# Fitting a Minibinder to a DUF4156 Protein

The site on this DUF4156 domain-containing protein, from the Erythrobacter/Porphyrobacter group, posed a problem of mixed chemistry. Hydrophobic side chains lay among charged residues and glycine-containing loops, so a partner had to cover greasy surface while accommodating polar groups.

Target sequence: MLGLTFAALALLAQTSEIVWRDAETVEVTVTFAAKDRGNPFPQGTALLKARAAEACGDKGTPAAQGEPVVTGIAMAGGKPQVSMSGVYACRKS

Starting minibinder, 93 residues: QNTVVLYSNPNLYYFEVEIKGKLYDFYFVPPKKGSKLYIFDADESKGVLESKVKSSYIDDKKLYLETEDGIKVDYDFKTKKVNVEITEEQLNQ

Folding the sequences together gives this model.
Amino acid sequence: MLGLTFAALALLAQTSEIVWRDAETVEVTVTFAAKDRGNPFPQGTALLKARAAEACGDKGTPAAQGEPVVTGIAMAGGKPQVSMSGVYACRKS
Amino acid sequence: QNTVVLYSNPNLYYFEVEIKGKLYDFYFVPPKKGSKLYIFDADESKGVLESKVKSSYIDDKKLYLETEDGIKVDYDFKTKKVNVEITEEQLNQ
């Protein structure tokens, strides 16, 4: 049981949620501890895109529908925990 | 000696502010459903406070915010000068 391992630990460091707006469009929210001080957008955008790709699966490649937005910041320990949201259309190329 | 690095991307502003030789990270989330100011002590890597913003103004020349507990930030985009009104008591909570 404890051998499940570091994929499980990575999940404990961050969370995500998805909501389908229609059959091909998903809204993704990620919550993560900022790795560095300053601009959280590179980290958050990478996480959003990865989760959107997982959600799209065989439906296609996620295409961002606008810029991601910060939906919240939490005071957890010494670094901000940031929530970011993005909307992605699953597109076949 | 107030050092400021401003980042903005749709709905987040970030400032590095030095107050009495200590470095703080300020995160300002502008209004969408309520606006907040978050302050972290960068030198000690800990959260300091989270406060509701009761008023703010942003244009291409300046940013101004005032929190419900009386914290004020005034930033001039051209001169890159910041003025922060905050008490020692607020910074030490």

Every structure and every effect on binding described here was computed, not measured.

In the starting model, binder Leu12, Tyr27, Tyr38 and Phe40 covered hydrophobic target residues, including Phe41, Val70, Ile73, Met75 and Pro80. Binder Glu16 and Asp25 formed salt bridges with target Arg37. Each trial applied one or two swaps to the working design, the best found up to that point.

## Trial 1: Asparagine 9 to phenylalanine, tyrosine 14 to tryptophan

With Phe9 and Trp14, the binder scored below the starting design. Binder Asn9 had rested against target Phe41, and binder Tyr14 against target Gly38. The larger rings may have crowded the interface, but the variant could not be placed reliably, and neither swap was tested alone.

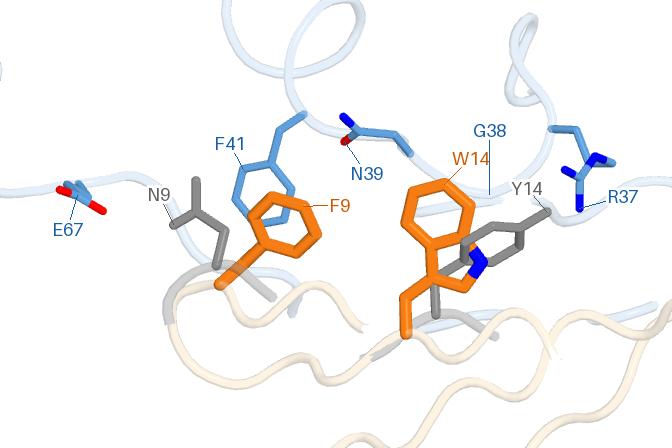
Asparagine 9 to phenylalanine and tyrosine 14 to tryptophan, with old side chains gray, new ones orange, and target residues including Gly38 and Phe41 blue. Each close-up shows one of several predicted models, with close polar atoms joined by dashes; the description keeps to bonds found in a majority of the models.

## Trial 2: Tyrosine 14 to asparagine

Asparagine at position 14 made the design far less likely to bind, by the model. No dependable pose emerged. Glycine leaves its backbone accessible to a flat ring, and the short amide probably could not cover target Gly38 as tyrosine had.

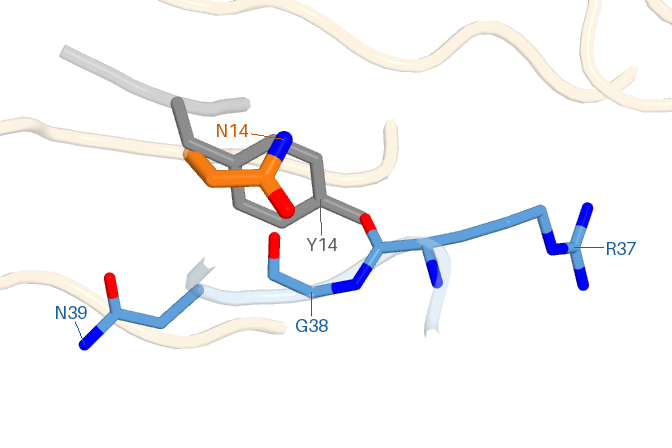
Tyrosine 14 to asparagine, beside target Arg37, Gly38 and Asn39.

## Trial 3: Tyrosine 7 to histidine, lysine 62 to threonine

The variant with His7 and Thr62 scored above the start and became the working design. Binder Tyr7 had touched target Asn39 and Phe41, whereas the smaller histidine made no lasting contact. Position 62 made none before or after, so the contacts left the gain unexplained.

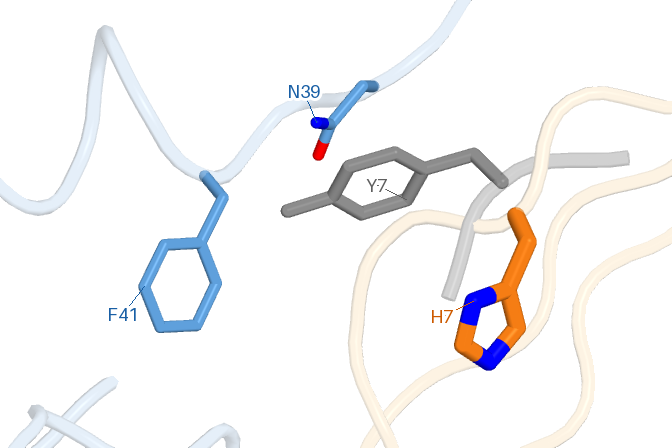
Tyrosine 7 to histidine, near target Asn39 and Phe41.

## Trial 4: Aspartate 25 to serine, glutamate 50 to methionine

Together, Ser25 and Met50 scored far below the working design. Serine lost the salt bridge to target Arg37, while position 50 stayed against target Met75. Hydrogen bonds to the target backbone also shifted. The missing charge pair was a plausible cause, though it was not isolated.

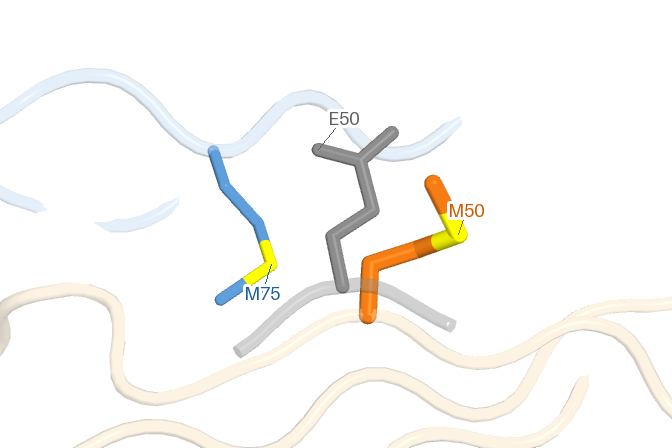
Glutamate 50 to methionine, beside target Met75.

## Trial 5: Leucine 12 to serine

The model judged the Ser12 variant less likely to bind. Leucine had contacted target Pro40 and Val70, but serine reached only Val70. Binder Tyr14 picked up contacts with target Pro40 and Phe41, apparently too little to offset a small polar group in a hydrophobic patch.

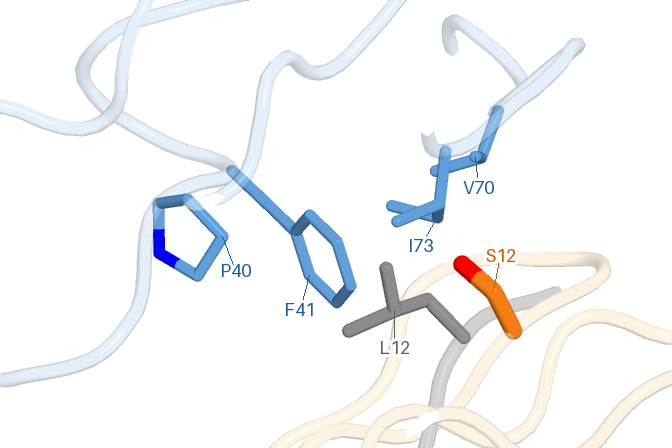
Leucine 12 to serine, among target Pro40, Phe41, Val70 and Ile73.

## Trial 6: Leucine 23 to isoleucine

Isoleucine at position 23 scored far below leucine. Both isomers merely grazed target Arg37. Elsewhere, binder Phe40 left target Gly78, and the backbone hydrogen bond between binder Gly47 and target Gly77 disappeared. Branching nearer the backbone may have shifted the binder's sheet, but the local contacts offered no explanation.

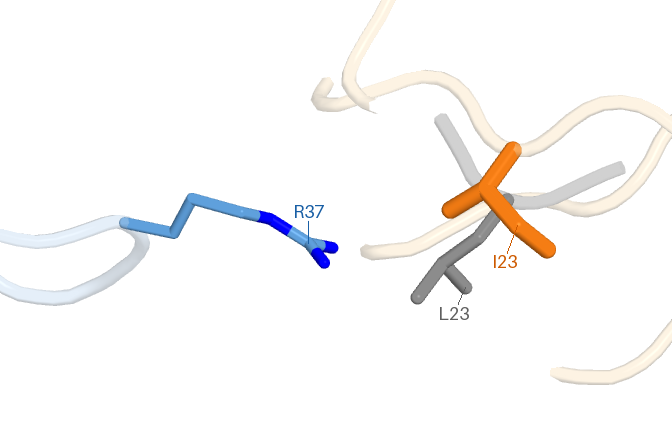
Leucine 23 to isoleucine, near target Arg37.

## Trial 7: Phenylalanine 40 to proline

With proline at binder position 40, binding became far less likely, by the model, and the pose was uncertain. The phenyl ring had lain across target Met75, Gly78, Lys79 and Pro80. Proline removed that cover and, lacking a backbone NH, may also have disrupted its own strand.

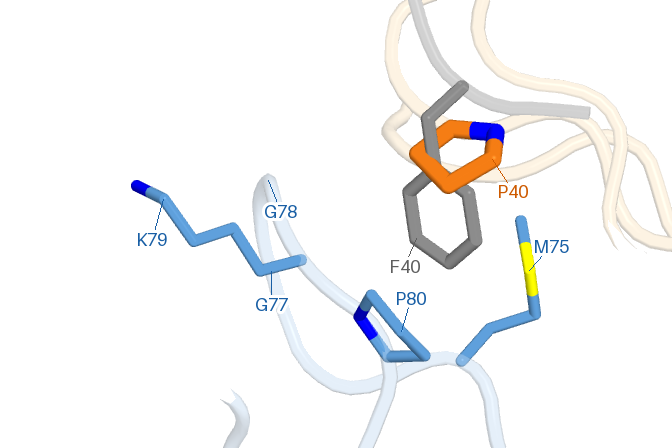
Phenylalanine 40 to proline, overlaid on the earlier pose beside target Met75, Gly78, Lys79 and Pro80.

## Trial 8: Glutamate 16 to aspartate

The Asp16 variant scored far below the working design. Its salt bridge to target Arg37 survived, but binder Tyr38 lost its hydrogen bond to the target Ile73 backbone, and binder Phe40 lost target Gly78. Reaching the arginine with a shorter acid may have pulled other contacts out of alignment.

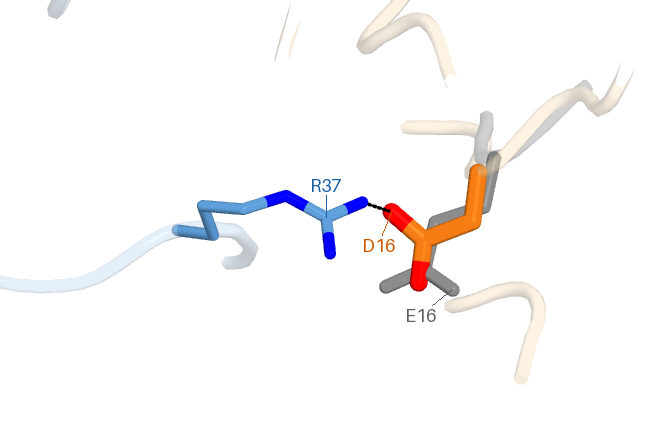
Glutamate 16 to aspartate, beside target Arg37.

## Trial 9: Phenylalanine 40 to valine

Valine at position 40 left the binder far less likely to bind, by the model. Of the ring's target partners, only Met75 remained, and hydrogen bonds to the target backbone at Gly38, Val70 and Gly77 were lost. Since valine suits strands, this result pointed to a need for the ring's reach and breadth.

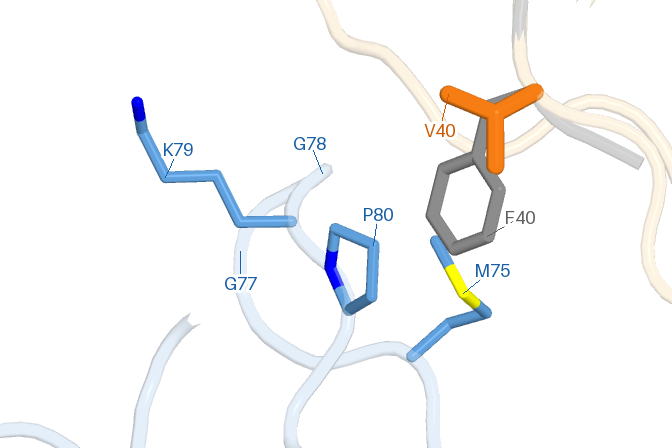
Phenylalanine 40 to valine, with target Met75, Gly78, Lys79 and Pro80.

## Trial 10: Serine 8 to lysine, serine 45 to glycine

Carrying Lys8 and Gly45, the binder scored below the working design. Position 8 gave up a faint contact with target Asn39, while position 45 remained marginal near target Gly78. Binder Phe40 lost target Gly78 and Lys79, and binder Gly47 its hydrogen bond, suggesting a looser fit along that target loop.

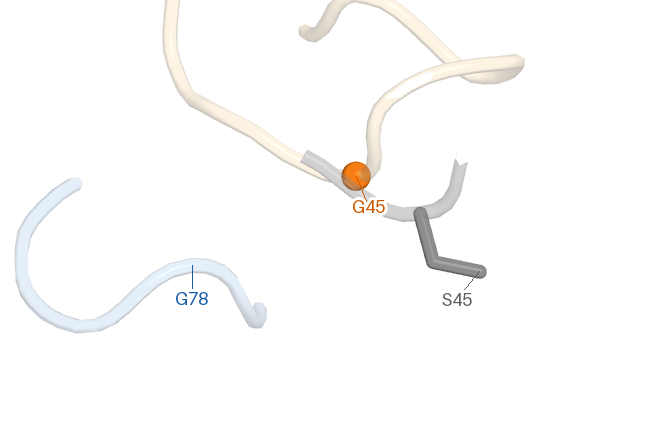
Serine 45 to glycine, near target Gly78.

## Trial 11: Glutamate 16 to phenylalanine, tyrosine 38 to glutamate

By the model, Phe16 with Glu38 was far less likely to bind. Phenylalanine could not preserve the salt bridge to target Arg37. Binder Glu38 touched target Ile73 and Ala74, but lacked tyrosine's hydrogen bond to the Ile73 backbone and its contact with target Met75. Either swap could have accounted for the drop.

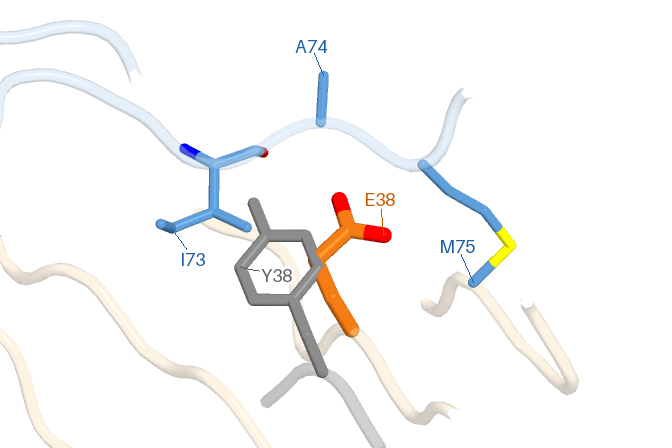
Tyrosine 38 to glutamate, beside target Ile73, Ala74 and Met75.

## Trial 12: Asparagine 9 to aspartate, proline 10 to glycine

The Asp9 and Gly10 variant scored above the working design and replaced it. Binder Pro10 had made no stable contact, whereas the glycine backbone hydrogen-bonded to target Glu67. Aspartate kept position 9 against target Phe41 but brought a like charge near Glu67. Glycine's flexibility and free NH may have outweighed that repulsion, although the swaps were never separated.

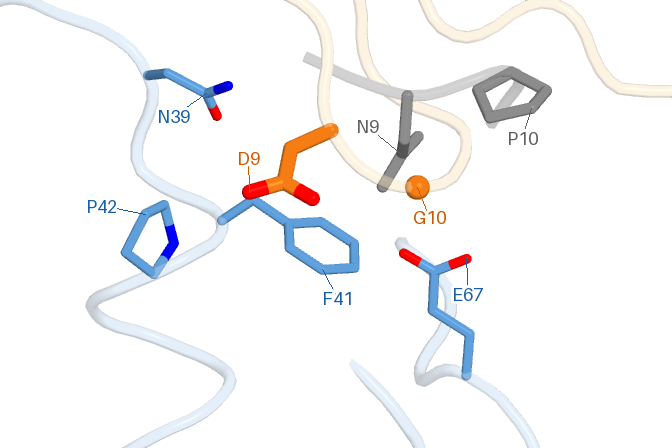
Asparagine 9 to aspartate and proline 10 to glycine, with target Asn39, Phe41 and Glu67.

## Trial 13: Tyrosine 14 to tryptophan, tyrosine 27 to phenylalanine

Combining Trp14 and Phe27 made binding far less likely, by the model, and gave no trustworthy pose. Both tyrosines had hydrogen-bonded to the backbone of target Gly38. The swaps removed both hydroxyls and enlarged one ring, so lost bonding, crowding or both may have mattered.

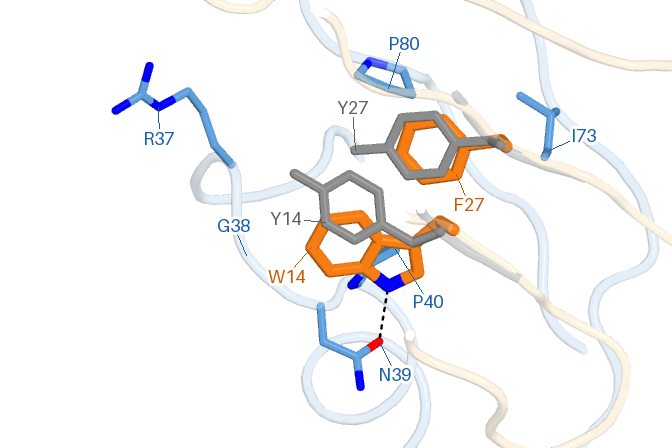
Tyrosine 14 to tryptophan and tyrosine 27 to phenylalanine, around target Gly38, Asn39, Pro40 and Pro80.

## Trial 14: Leucine 49 to phenylalanine, glutamate 50 to methionine

With Phe49 and Met50, the variant scored far below the working design. Position 49 still only skimmed target Met75, position 50 slackened its contact there, and binder Gly47 lost its bond to target Gly77. The added hydrophobic surface apparently found little to cover.

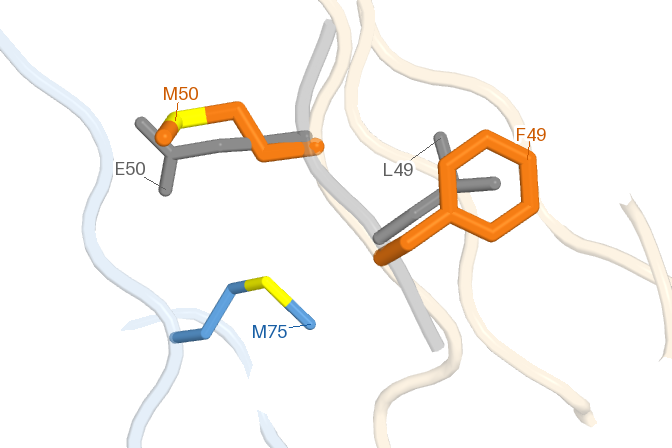
Leucine 49 to phenylalanine and glutamate 50 to methionine, near target Met75.

## Trial 15: Proline 30 to lysine

Lysine at position 30 made the design more likely to bind, by the model, and was carried forward. Neither residue held a contact with the target, so the effect was presumably indirect, perhaps through a freer loop. Binder Phe40 gained target Ile73 and lost Gly78, and binder Gly47's hydrogen bond disappeared. Those same losses were therefore doubtful explanations for the earlier declines.

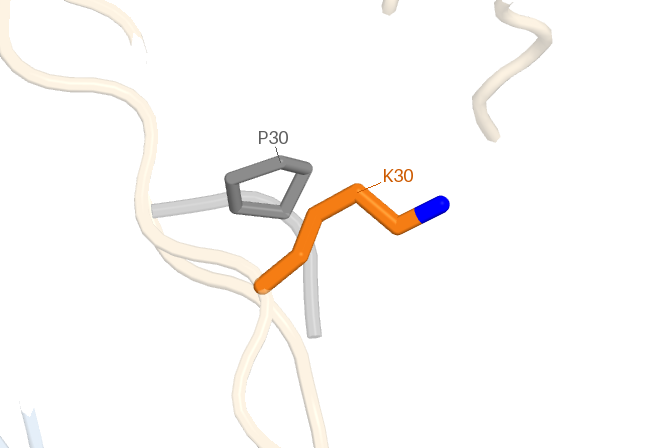
Proline 30 to lysine, with no target residue close enough to show.

## Trial 16: Lysine 46 to arginine

The Arg46 variant scored about level with the working design and was not kept. Lysine had brushed target Gly78, and arginine, with the same charge, brushed Gly77 as well. Binder Tyr14 lost its hydrogen bond to target Gly38 without evident cost.

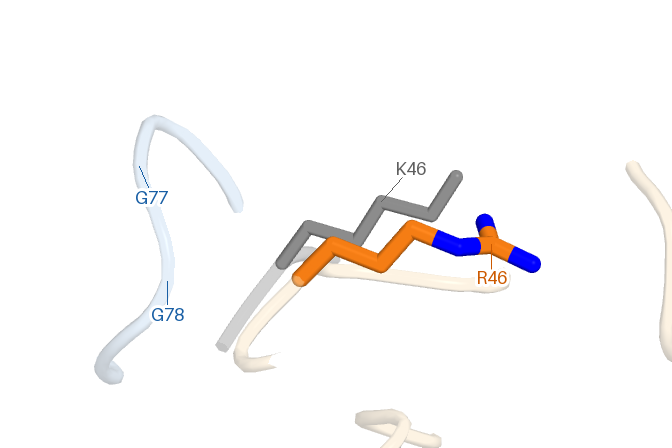
Lysine 46 to arginine, near target Gly77 and Gly78.

## Trial 17: Lysine 20 to glycine

Glycine at position 20 scored far below lysine. Neither engaged the target consistently, so contacts did not explain the fall. Added flexibility or lost charge might have unsettled this binder loop.

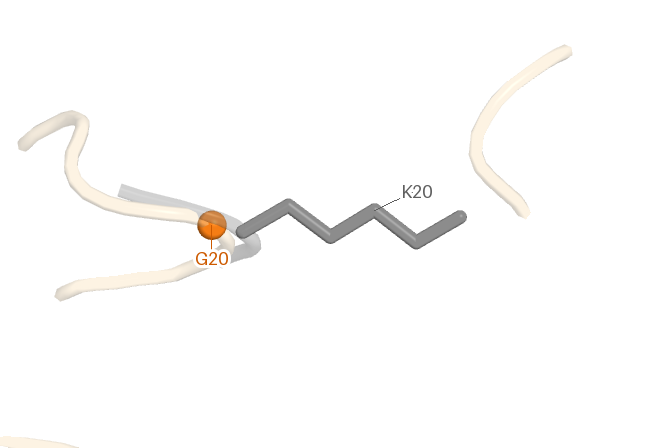
Lysine 20 to glycine, with no target residue near enough to draw.

## The final design

The best design came from trial 15 and scored far above the start, with a confidently predicted interface. It carried tyrosine 7 to histidine, asparagine 9 to aspartate, proline 10 to glycine, proline 30 to lysine and lysine 62 to threonine. In its model, binder His7 lay against target Asn39, to which binder Asp9 also hydrogen-bonded.

Final sequence: QNTVVLHSDGNLYYFEVEIKGKLYDFYFVKPKKGSKLYIFDADESKGVLESKVKSSYIDDKTLYLETEDGIKVDYDFKTKKVNVEITEEQLNQ

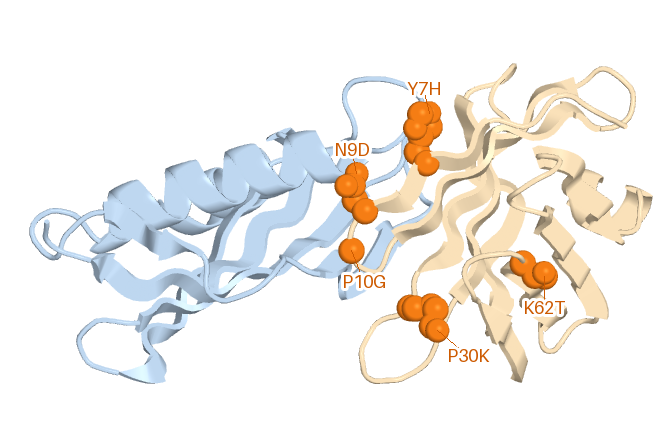
The final complex, with the target pale blue, the binder pale orange and side chains that differ from the start as orange spheres.

## What this target wants from a binder

The predictions favored acids at binder positions 16 and 25 facing target Arg37, with glutamate's full length at 16. They favored leucine at 12 for the patch around target Pro40 and Val70, and phenylalanine at 40 to span target Ile73, Met75 and Pro80.

Binder tyrosines 14, 27 and 38 offered both flat rings and hydroxyls able to bond to target backbone, although only position 14 was tested alone. Binder Asn11 bonded to the backbone of target Val70, and a binder loop with Asp9 and Gly10 reached target Glu67.

The predictions disfavored shrinking the central hydrophobic side chains, as well as the paired swaps that removed an acid facing Arg37 or added greasy bulk near target Met75. They also favored keeping binder Lys20 and Leu23 and placing lysine at 30, preferences that direct contacts alone would not have revealed.